# A helical minibinder against an NYN domain-containing protein

The target was an NYN domain-containing protein from candidate-phylum bacteria, possibly a single domain of it.

Target sequence: MLHRPCFVVHFVRTLIGDRIYIVKKKSTTYAFIDASNIIYGTQNEGWKVDFKKLYKYLTERYKCSKIYYFAGLENKNTKQQKFYKLLSKIGYDLILKKVKIYIQPDGTKVRKANCDVDLTFYAMKDIDRFNRVLFLSGDGDFEILIRHFLFLKKGVFVLANSKRTAREIKQLKNIQFNDLGVLKGTLELDQQKRRRLRTSPPHVL

Starting design, 79 residues: MSADENETPDERRERKLRLFAELFMEYHEAIMRHGSGSPLAREIRATFKEYAETFDNGGDVSDADFEELRRLVQELAAQ

Predicted starting complex, target first:
Amino acid sequence: MLHRPCFVVHFVRTLIGDRIYIVKKKSTTYAFIDASNIIYGTQNEGWKVDFKKLYKYLTERYKCSKIYYFAGLENKNTKQQKFYKLLSKIGYDLILKKVKIYIQPDGTKVRKANCDVDLTFYAMKDIDRFNRVLFLSGDGDFEILIRHFLFLKKGVFVLANSKRTAREIKQLKNIQFNDLGVLKGTLELDQQKRRRLRTSPPHVL
Amino acid sequence: MSADENETPDERRERKLRLFAELFMEYHEAIMRHGSGSPLAREIRATFKEYAETFDNGGDVSDADFEELRRLVQELAAQ
């Protein structure tokens, strides 16, 4: 895994009054990925994300220095485990939550792995370590967390499937929303390269 | 929903993560209403950071610790 810098220094043009100044600015970007939301959203659009391409895109275009991947972990799912091992080798920081199976009164099984609690915890744990956040989810349950980022004056970017993103998130002022679907050509898993991956895509929960 | 003597380590972790997230959301609502600059608001933020680091490093954040944090958040919300 290549080392990423802890922060990026760049020069920006800043308007103060009627004059433009060149100002040195330090920024550190963390990404928080709600994996099931992104996987389900792209599958509904008929394509699959290549998570190696996604990692490269996030580190190069957004300058992310830490990329959290929040997902469920199913017991005895060896294909999923191989996929997670690959993601860890790529450089994702995996936060995995055991999928719980509930047996309904009629004998059917319900699988639950709600990672919004874990995501909130890690965002608060690291809150002083980033001034820009890239949030990969369209789930409206995250509106309050995003508002907290904005209240703290962080730069907020949302990258998600636009047609499946909650209205509450799209209506927020001062965020940069980008449609993940526009990136299909850049991020799509190549059919010819699927044979070299030994893992199936994660099951969408 | 409450802690009991038969709670597994995984169940304890899940319950404590839920407590952390719940109190954070209550804190967020309070600072949106009352501001984040007061000494109490700053103390609560530092406490969240301390507890999160302790928990993440394998230490214990006790139920008593969470009850104290809840009391502080409730005090902030009542301002």
């Amino acid at each position: 895994m290549l080392h990423r810098p802890c922060f990026v220094v760049h020069f920006v043009r800043t308007l103060i009054g009627d004059r433009i100044y060149i100002v040195k600015k330090k920024s550190t970007t963390y990404a928080f990925i709600d994996a099931s939301n992104i996987i389900y959203g792209t599958q509904n659009e008929g394509w699959k994300v290549d998570f190696k391409k996604l990692y490269k895109y996030l580190t190069e275009r957004y300058k992310c220095s830490k990329i959290y991947y929040f997902a469920g972990l199913e017991n005895k799912n060896t294909k999923q485990q191989k996929f997670y091992k690959l993601l860890s080798k790529i450089g994702y920081d995996l936060i995995l939550k055991k999928v719980k199976i509930y047996i309904q009164p009629d004998g059917t099984k319900v699988r639950k792995a709600n990672c919004d609690v874990d995501l909130t915890f890690y965002a608060m744990k690291d809150i002083d370590r980033f001034n820009r956040v890239l949030f990969l989810s369209g789930d409206g349950d995250f509106e309050i967390l995003i508002r907290h980022f904005l209240f703290l004056k962080k730069g907020v970017f949302v990258l998600a499937n636009s047609k499946r993103t909650a209205r509450e998130i799209k209506q927020l002022k001062n965020i940069q929303f980008n449609d993940l679907g526009v990136l299909k050509g850049t991020l799509e898993l190549d059919q010819q390269k699927r044979r070299r991956l030994r893992t199936s895509p994660p099951h969408v929960l | 929903m409450s802690a009991d003597e038969n709670e597994t380590p995984d169940e304890r972790r899940e319950r404590k993560l839920r407590l952390f997230a719940e109190l954070f959301m209550e804190y967020h609502e309070a600072i949106m209403r009352h501001g984040s600059g007061s000494p109490l608001a700053r103390e609560i933020r530092a406490t969240f950071k301390e507890y999160a680091e302790t928990f993440d490093n394998g230490g214990d954040v006790s139920d008593a610790d969470f009850e104290e944090l809840r009391r502080l958040v409730q005090e902030l919300a009542a301002q």

All structures and binding outcomes described here came from computation, not experiment.

The binder laid two helices against a mostly helical site. On helix 1, L17, F20, A21, F24 and M25 covered a largely hydrophobic patch including target V117, F121, M124, I144 and L145, while I31 and M32 reached target F151. On helix 2, R45 and K49 paired with target D128, and D56 with target K125. Each trial modified the best design so far, called the baseline.

## Trial 1: L17K/F20Y/F55L

Binder L17, F20 and F55 all touched target F121, and F20 also met target M124. With the three changes, the modelled interaction got much stronger, and this design became the baseline.

Those contacts survived, K17 added a salt bridge to target D118, and binder D56 settled against target Y122. Lysine plausibly suited the patch's edge by offering both a hydrocarbon stem and a charged tip, although its contribution was not isolated.

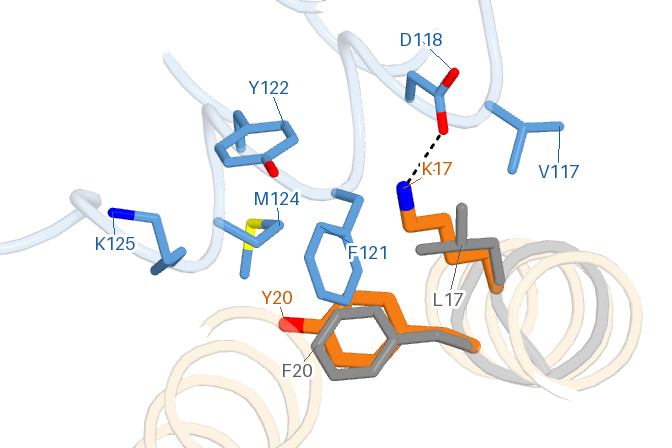
L17K and F20Y near target D118, F121 and M124, with old side chains gray, new ones orange and target residues blue. The close-ups each come from a single predicted structure, whose polar contacts are dashed; the description keeps to bonds found in a majority of the models.

## Trial 2: M25Y

M25, on helix 1, rested against target I144. Tyrosine was expected to help greatly and was carried forward.

Y25 kept the same partner, while binder D56 lost its salt bridge to target K125. A broad, rigid ring may have covered this surface better, but the contacts alone did not explain the gain.

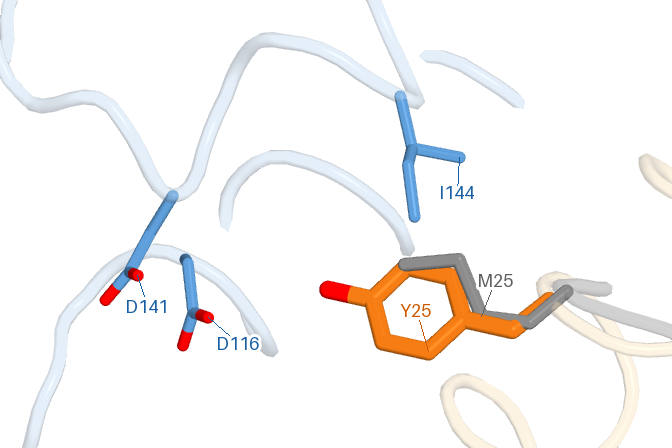
M25Y beside target D116, D141 and I144.

## Trial 3: E14N/A21M

Binder E14 paired with target K97 but lay near the like-charged target D118; binder A21 touched target V117. The modelled interaction became far weaker, and the baseline stood.

N14 only grazed target K97, while M21 reached target V117 and T120. Either the lost charge pair or the added bulk could have been responsible.

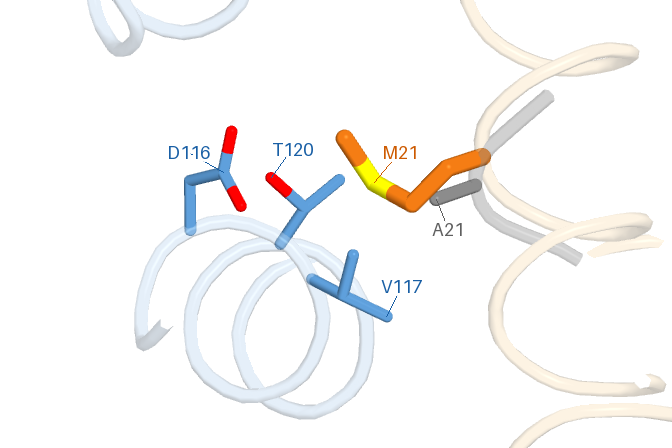
A21M beside target D116, V117 and T120.

## Trial 4: K17R/E53W

Binder K17 engaged target D118 and F121, whereas E53, on helix 2, scarcely reached target K125. Together the changes were expected to hurt badly, and neither was kept.

R17 retained target F121 but lost the salt bridge. W53 lay against target K125 and R129 and hydrogen-bonded to the former's backbone. These and other new contacts apparently failed to offset the losses, which included binder I31's contact with target H148.

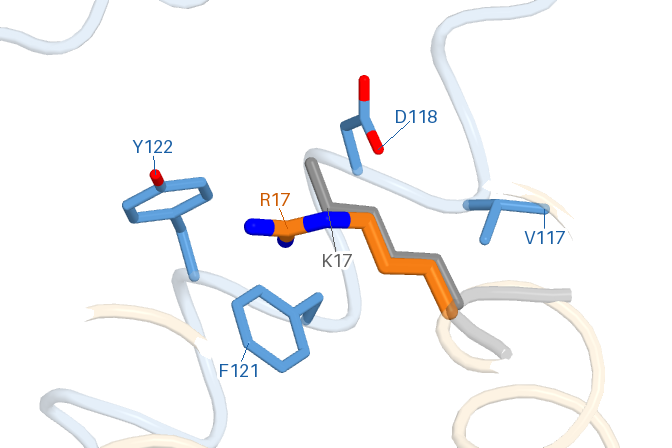
K17R near target D118 and F121.

## Trial 5: F24L/Y51F/L55F

Binder F24 sat among target T120, M124, L145 and H148. On helix 2, Y51 had no lasting partner and L55 touched target F121. The variant's modelled interaction was much weaker, so it was dropped.

L24 reached only target M124, F51 remained unengaged, and F55 kept target F121. Binder I31 again lost target H148. Reduced packing without compensation elsewhere may have mattered, but no single change could be blamed.

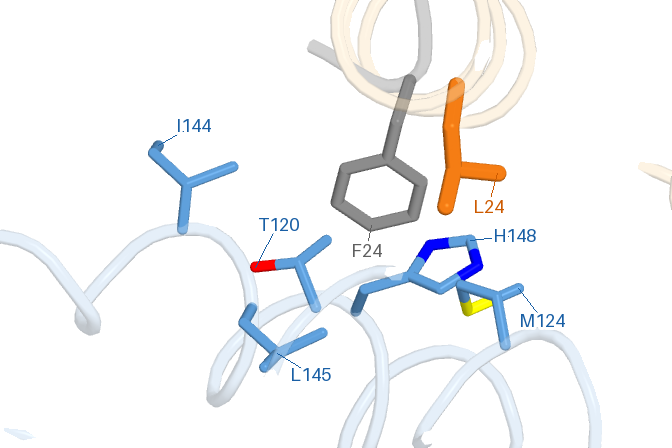
F24L among target T120, M124, L145 and H148.

## Trial 6: Y27F

Y27, on helix 1, leaned on target H148. Removing its hydroxyl was expected to hurt considerably, and tyrosine stayed.

F27 still met target H148, although binder I31 no longer did, and binder D56 regained its bridge to target K125. These small differences did not readily account for so large an effect.

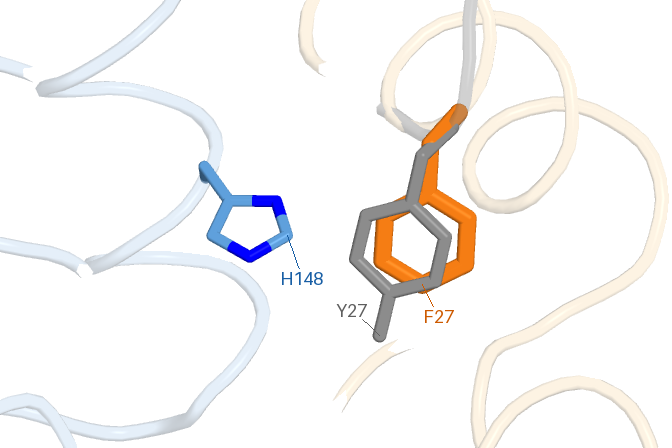
Y27F beside target H148.

## Trial 7: F24S/D56E

Binder F24 contacted target T120, M124, L145 and H148, while binder D56 hydrogen-bonded to target Y122 and touched target K125. The modelled interaction got stronger, giving a new baseline.

The binder shifted. S24 touched only target M124, but Y25 now reached target M124 and L145, and Y20 gained target K125. E56 lay along target F121, Y122 and K125, forming a salt bridge with the lysine. Binder E14 escaped the nearby charge of target D118, while binder A21 and Y27 lost their contacts. Serine may have let Y25 take over some of phenylalanine's packing while glutamate extended helix 2's reach, though neither change was tested alone.

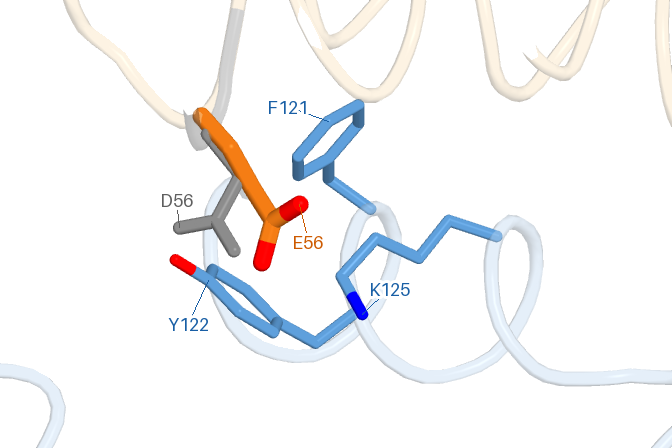
D56E beside target F121, Y122 and K125.

## Trial 8: E14V/E53A

Binder E14 formed a salt bridge with target K97, and binder E53 had no stable contact. The modelled interaction was essentially unchanged, and the baseline remained.

V14 touched target V117 instead, while A53 stayed unengaged. Hydrophobic contact may have replaced the charge pair, or that pair contributed little.

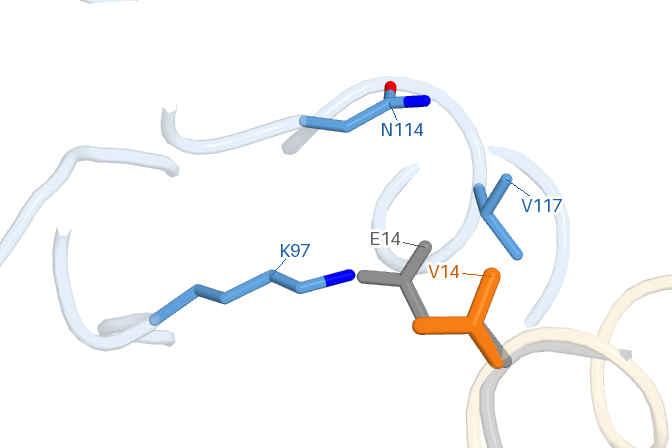
E14V near target K97, N114 and V117.

## Trial 9: E14L/Y20E/E56N

Binder E14 paired with target K97, Y20 covered target F121, M124 and K125, and E56 engaged target F121, Y122 and K125. This combination was expected to hurt severely and was discarded.

The variant could not be placed reliably, leaving its contacts unknown. Putting a carboxylate against a hydrophobic patch and neutralizing a salt-bridge partner were both plausible causes.

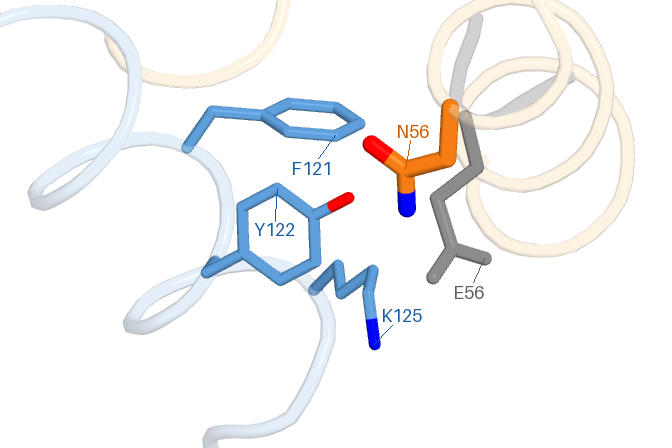
E56N overlaid on the baseline's pose, near target F121, Y122 and K125.

## Trial 10: K49D

By this stage K49, on helix 2, had no persistent target contact. Reversing its charge was expected neither to help nor to hurt, and lysine was retained.

D49 also found no partner, which probably explained the indifference.

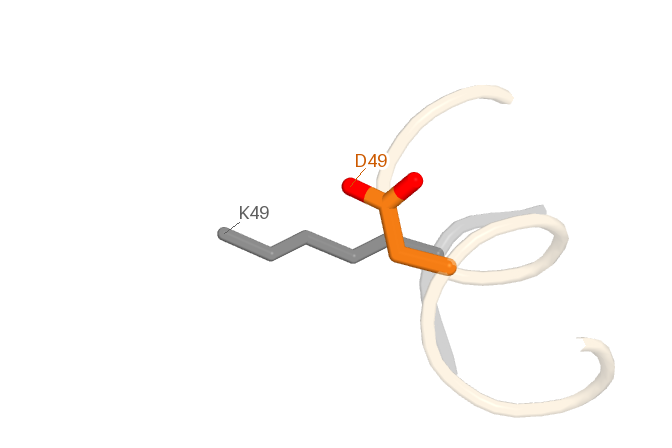
K49D, with no target residue close enough to draw.

## Trial 11: K17W/R45K/E56M

Binder K17, R45 and E56 formed salt bridges with target D118, D128 and K125, respectively. The modelled interaction weakened sharply, and the changes were set aside.

No dependable binding arrangement emerged. Tryptophan and methionine could not preserve the charge pairs, suggesting that hydrophobic bulk was a poor substitute, though R45K may also have contributed.

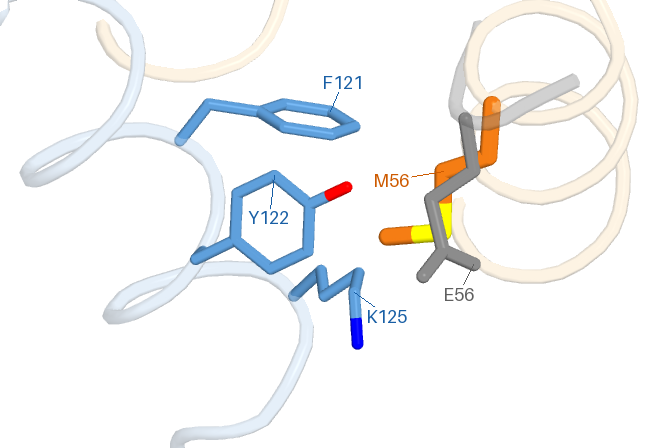
E56M superimposed on the baseline's pose, beside target F121, Y122 and K125.

## Trial 12: A52M/E56V

On helix 2, A52 touched target K125, while E56 paired with that lysine and met target F121 and Y122. The changes were expected to hurt greatly and were not adopted.

M52 kept its neighbor. V56 retained target F121 and K125 but lost target Y122 and the salt bridge, and binder Y20 lost target M124. The missing charge, crowding by methionine, or both may have loosened the fit.

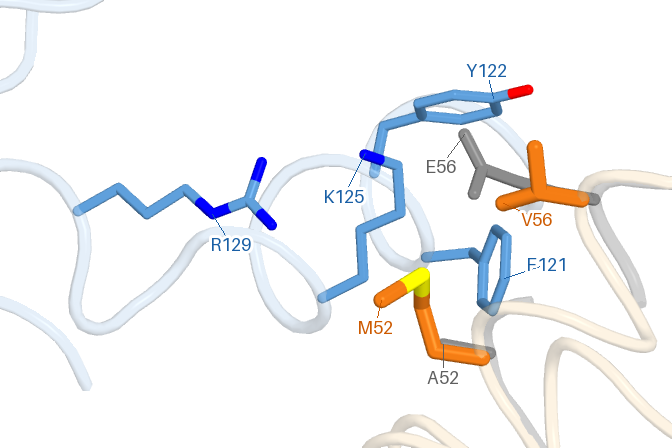
E56V and A52M near target F121, Y122, K125 and R129.

## Trial 13: E29A

E29, on helix 1, lay against target F151. Alanine left the modelled interaction about as strong as before, so the baseline held.

A29 preserved the contact, suggesting that it needed neither length nor charge.

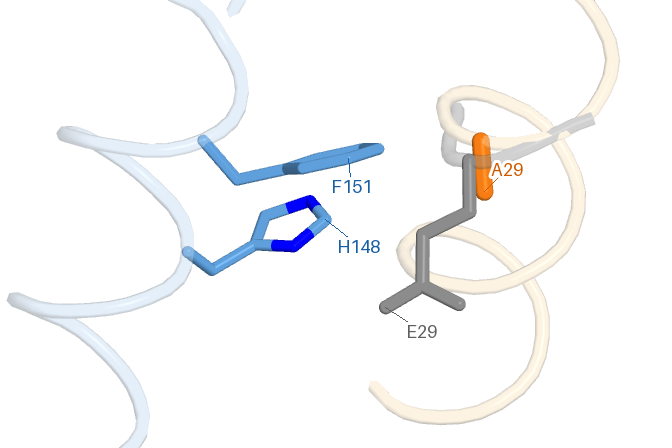
E29A beside target H148 and F151.

## Trial 14: E14L/R45K/E56D

Binder E14, R45 and E56 paired with target K97, D128 and K125, respectively. The modelled interaction got weaker, and the variant was not kept.

All three bridges disappeared. L14 touched target V117, K45 hardly reached target D128, and D56 contacted only target Y122, with a hydrogen bond. Two changes conserved charge, so reach and geometry probably mattered for those bridges.

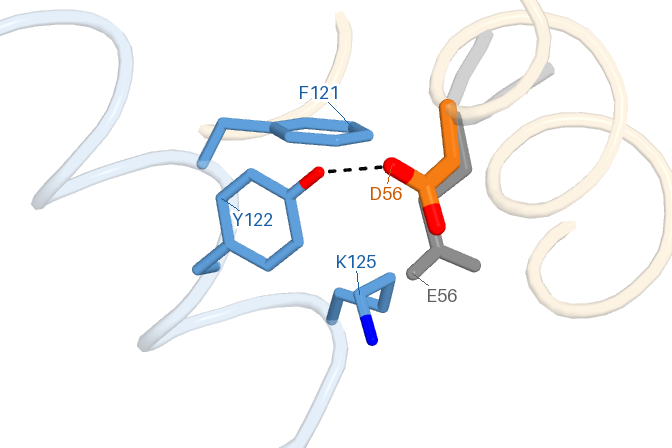
E56D near target F121, Y122 and K125.

## Trial 15: Y20N/E29A

Binder Y20 spanned target F121, M124 and K125, and binder E29 touched target F151. The pair was expected to hurt severely, leaving the baseline in place.

The binder's position became too uncertain to assign contacts. Because E29A alone had been neutral, Y20N was the likely cause: small, polar asparagine presumably could not replace the ring's packing.

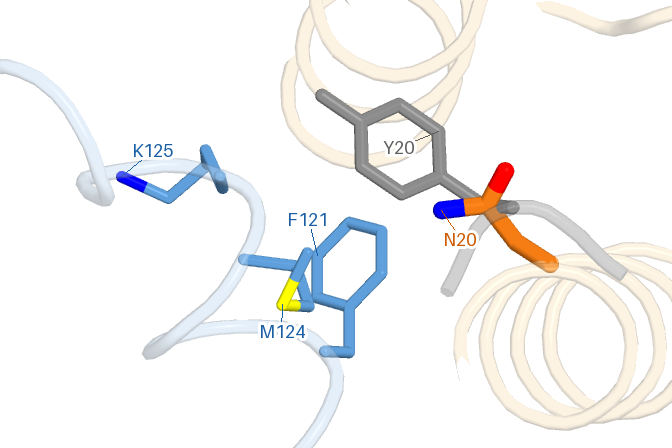
Y20N laid onto the baseline's pose, near target F121, M124 and K125.

## The final design: L17K/F20Y/F24S/M25Y/F55L/D56E

The best design came from trial 7. Its interface was confidently predicted, and its modelled interaction was far stronger than the starting design's.

Final sequence: MSADENETPDERRERKKRLYAELSYEYHEAIMRHGSGSPLAREIRATFKEYAETLENGGDVSDADFEELRRLVQELAAQ

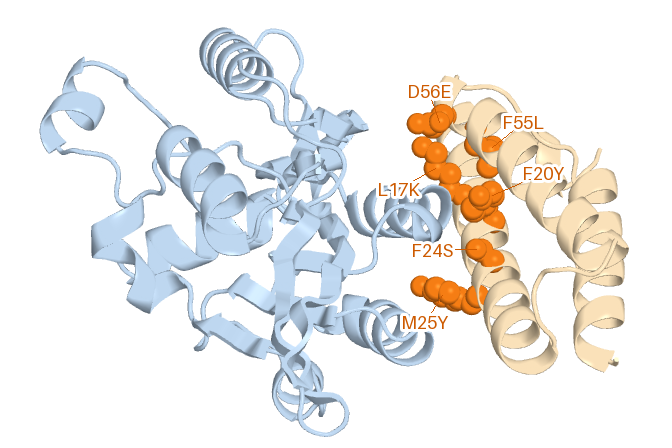
The final complex, with the target pale blue, the binder pale orange and side chains differing from the start as orange spheres.

## What this target wants from a binder

The predictions favored aromatic cover for the hydrophobic patch: binder Y20 over target F121 and M124, and binder Y25 against target M124, L145 and H148. Tyrosine at position 25 was the only gain traced to a single change. Binder L55 added contact with target F121, and binder H28 and M32 extended the interface toward target L152.

Around the patch, they favored long, complementary charges: binder K17 for target D118, R45 for target D128, and E56 for target K125, although this evidence came from combined changes. Serine at binder position 24 was favored alongside E56 in a shifted pose, and positions 14, 29, 49 and 53 tolerated some substitutions.

The predictions argued against replacing the ring at binder position 20 with a small polar or acidic side chain, and against Y27F in the earlier pose. They also cautioned against treating like-charged residues as interchangeable, or assuming that added bulk would repay a lost salt bridge.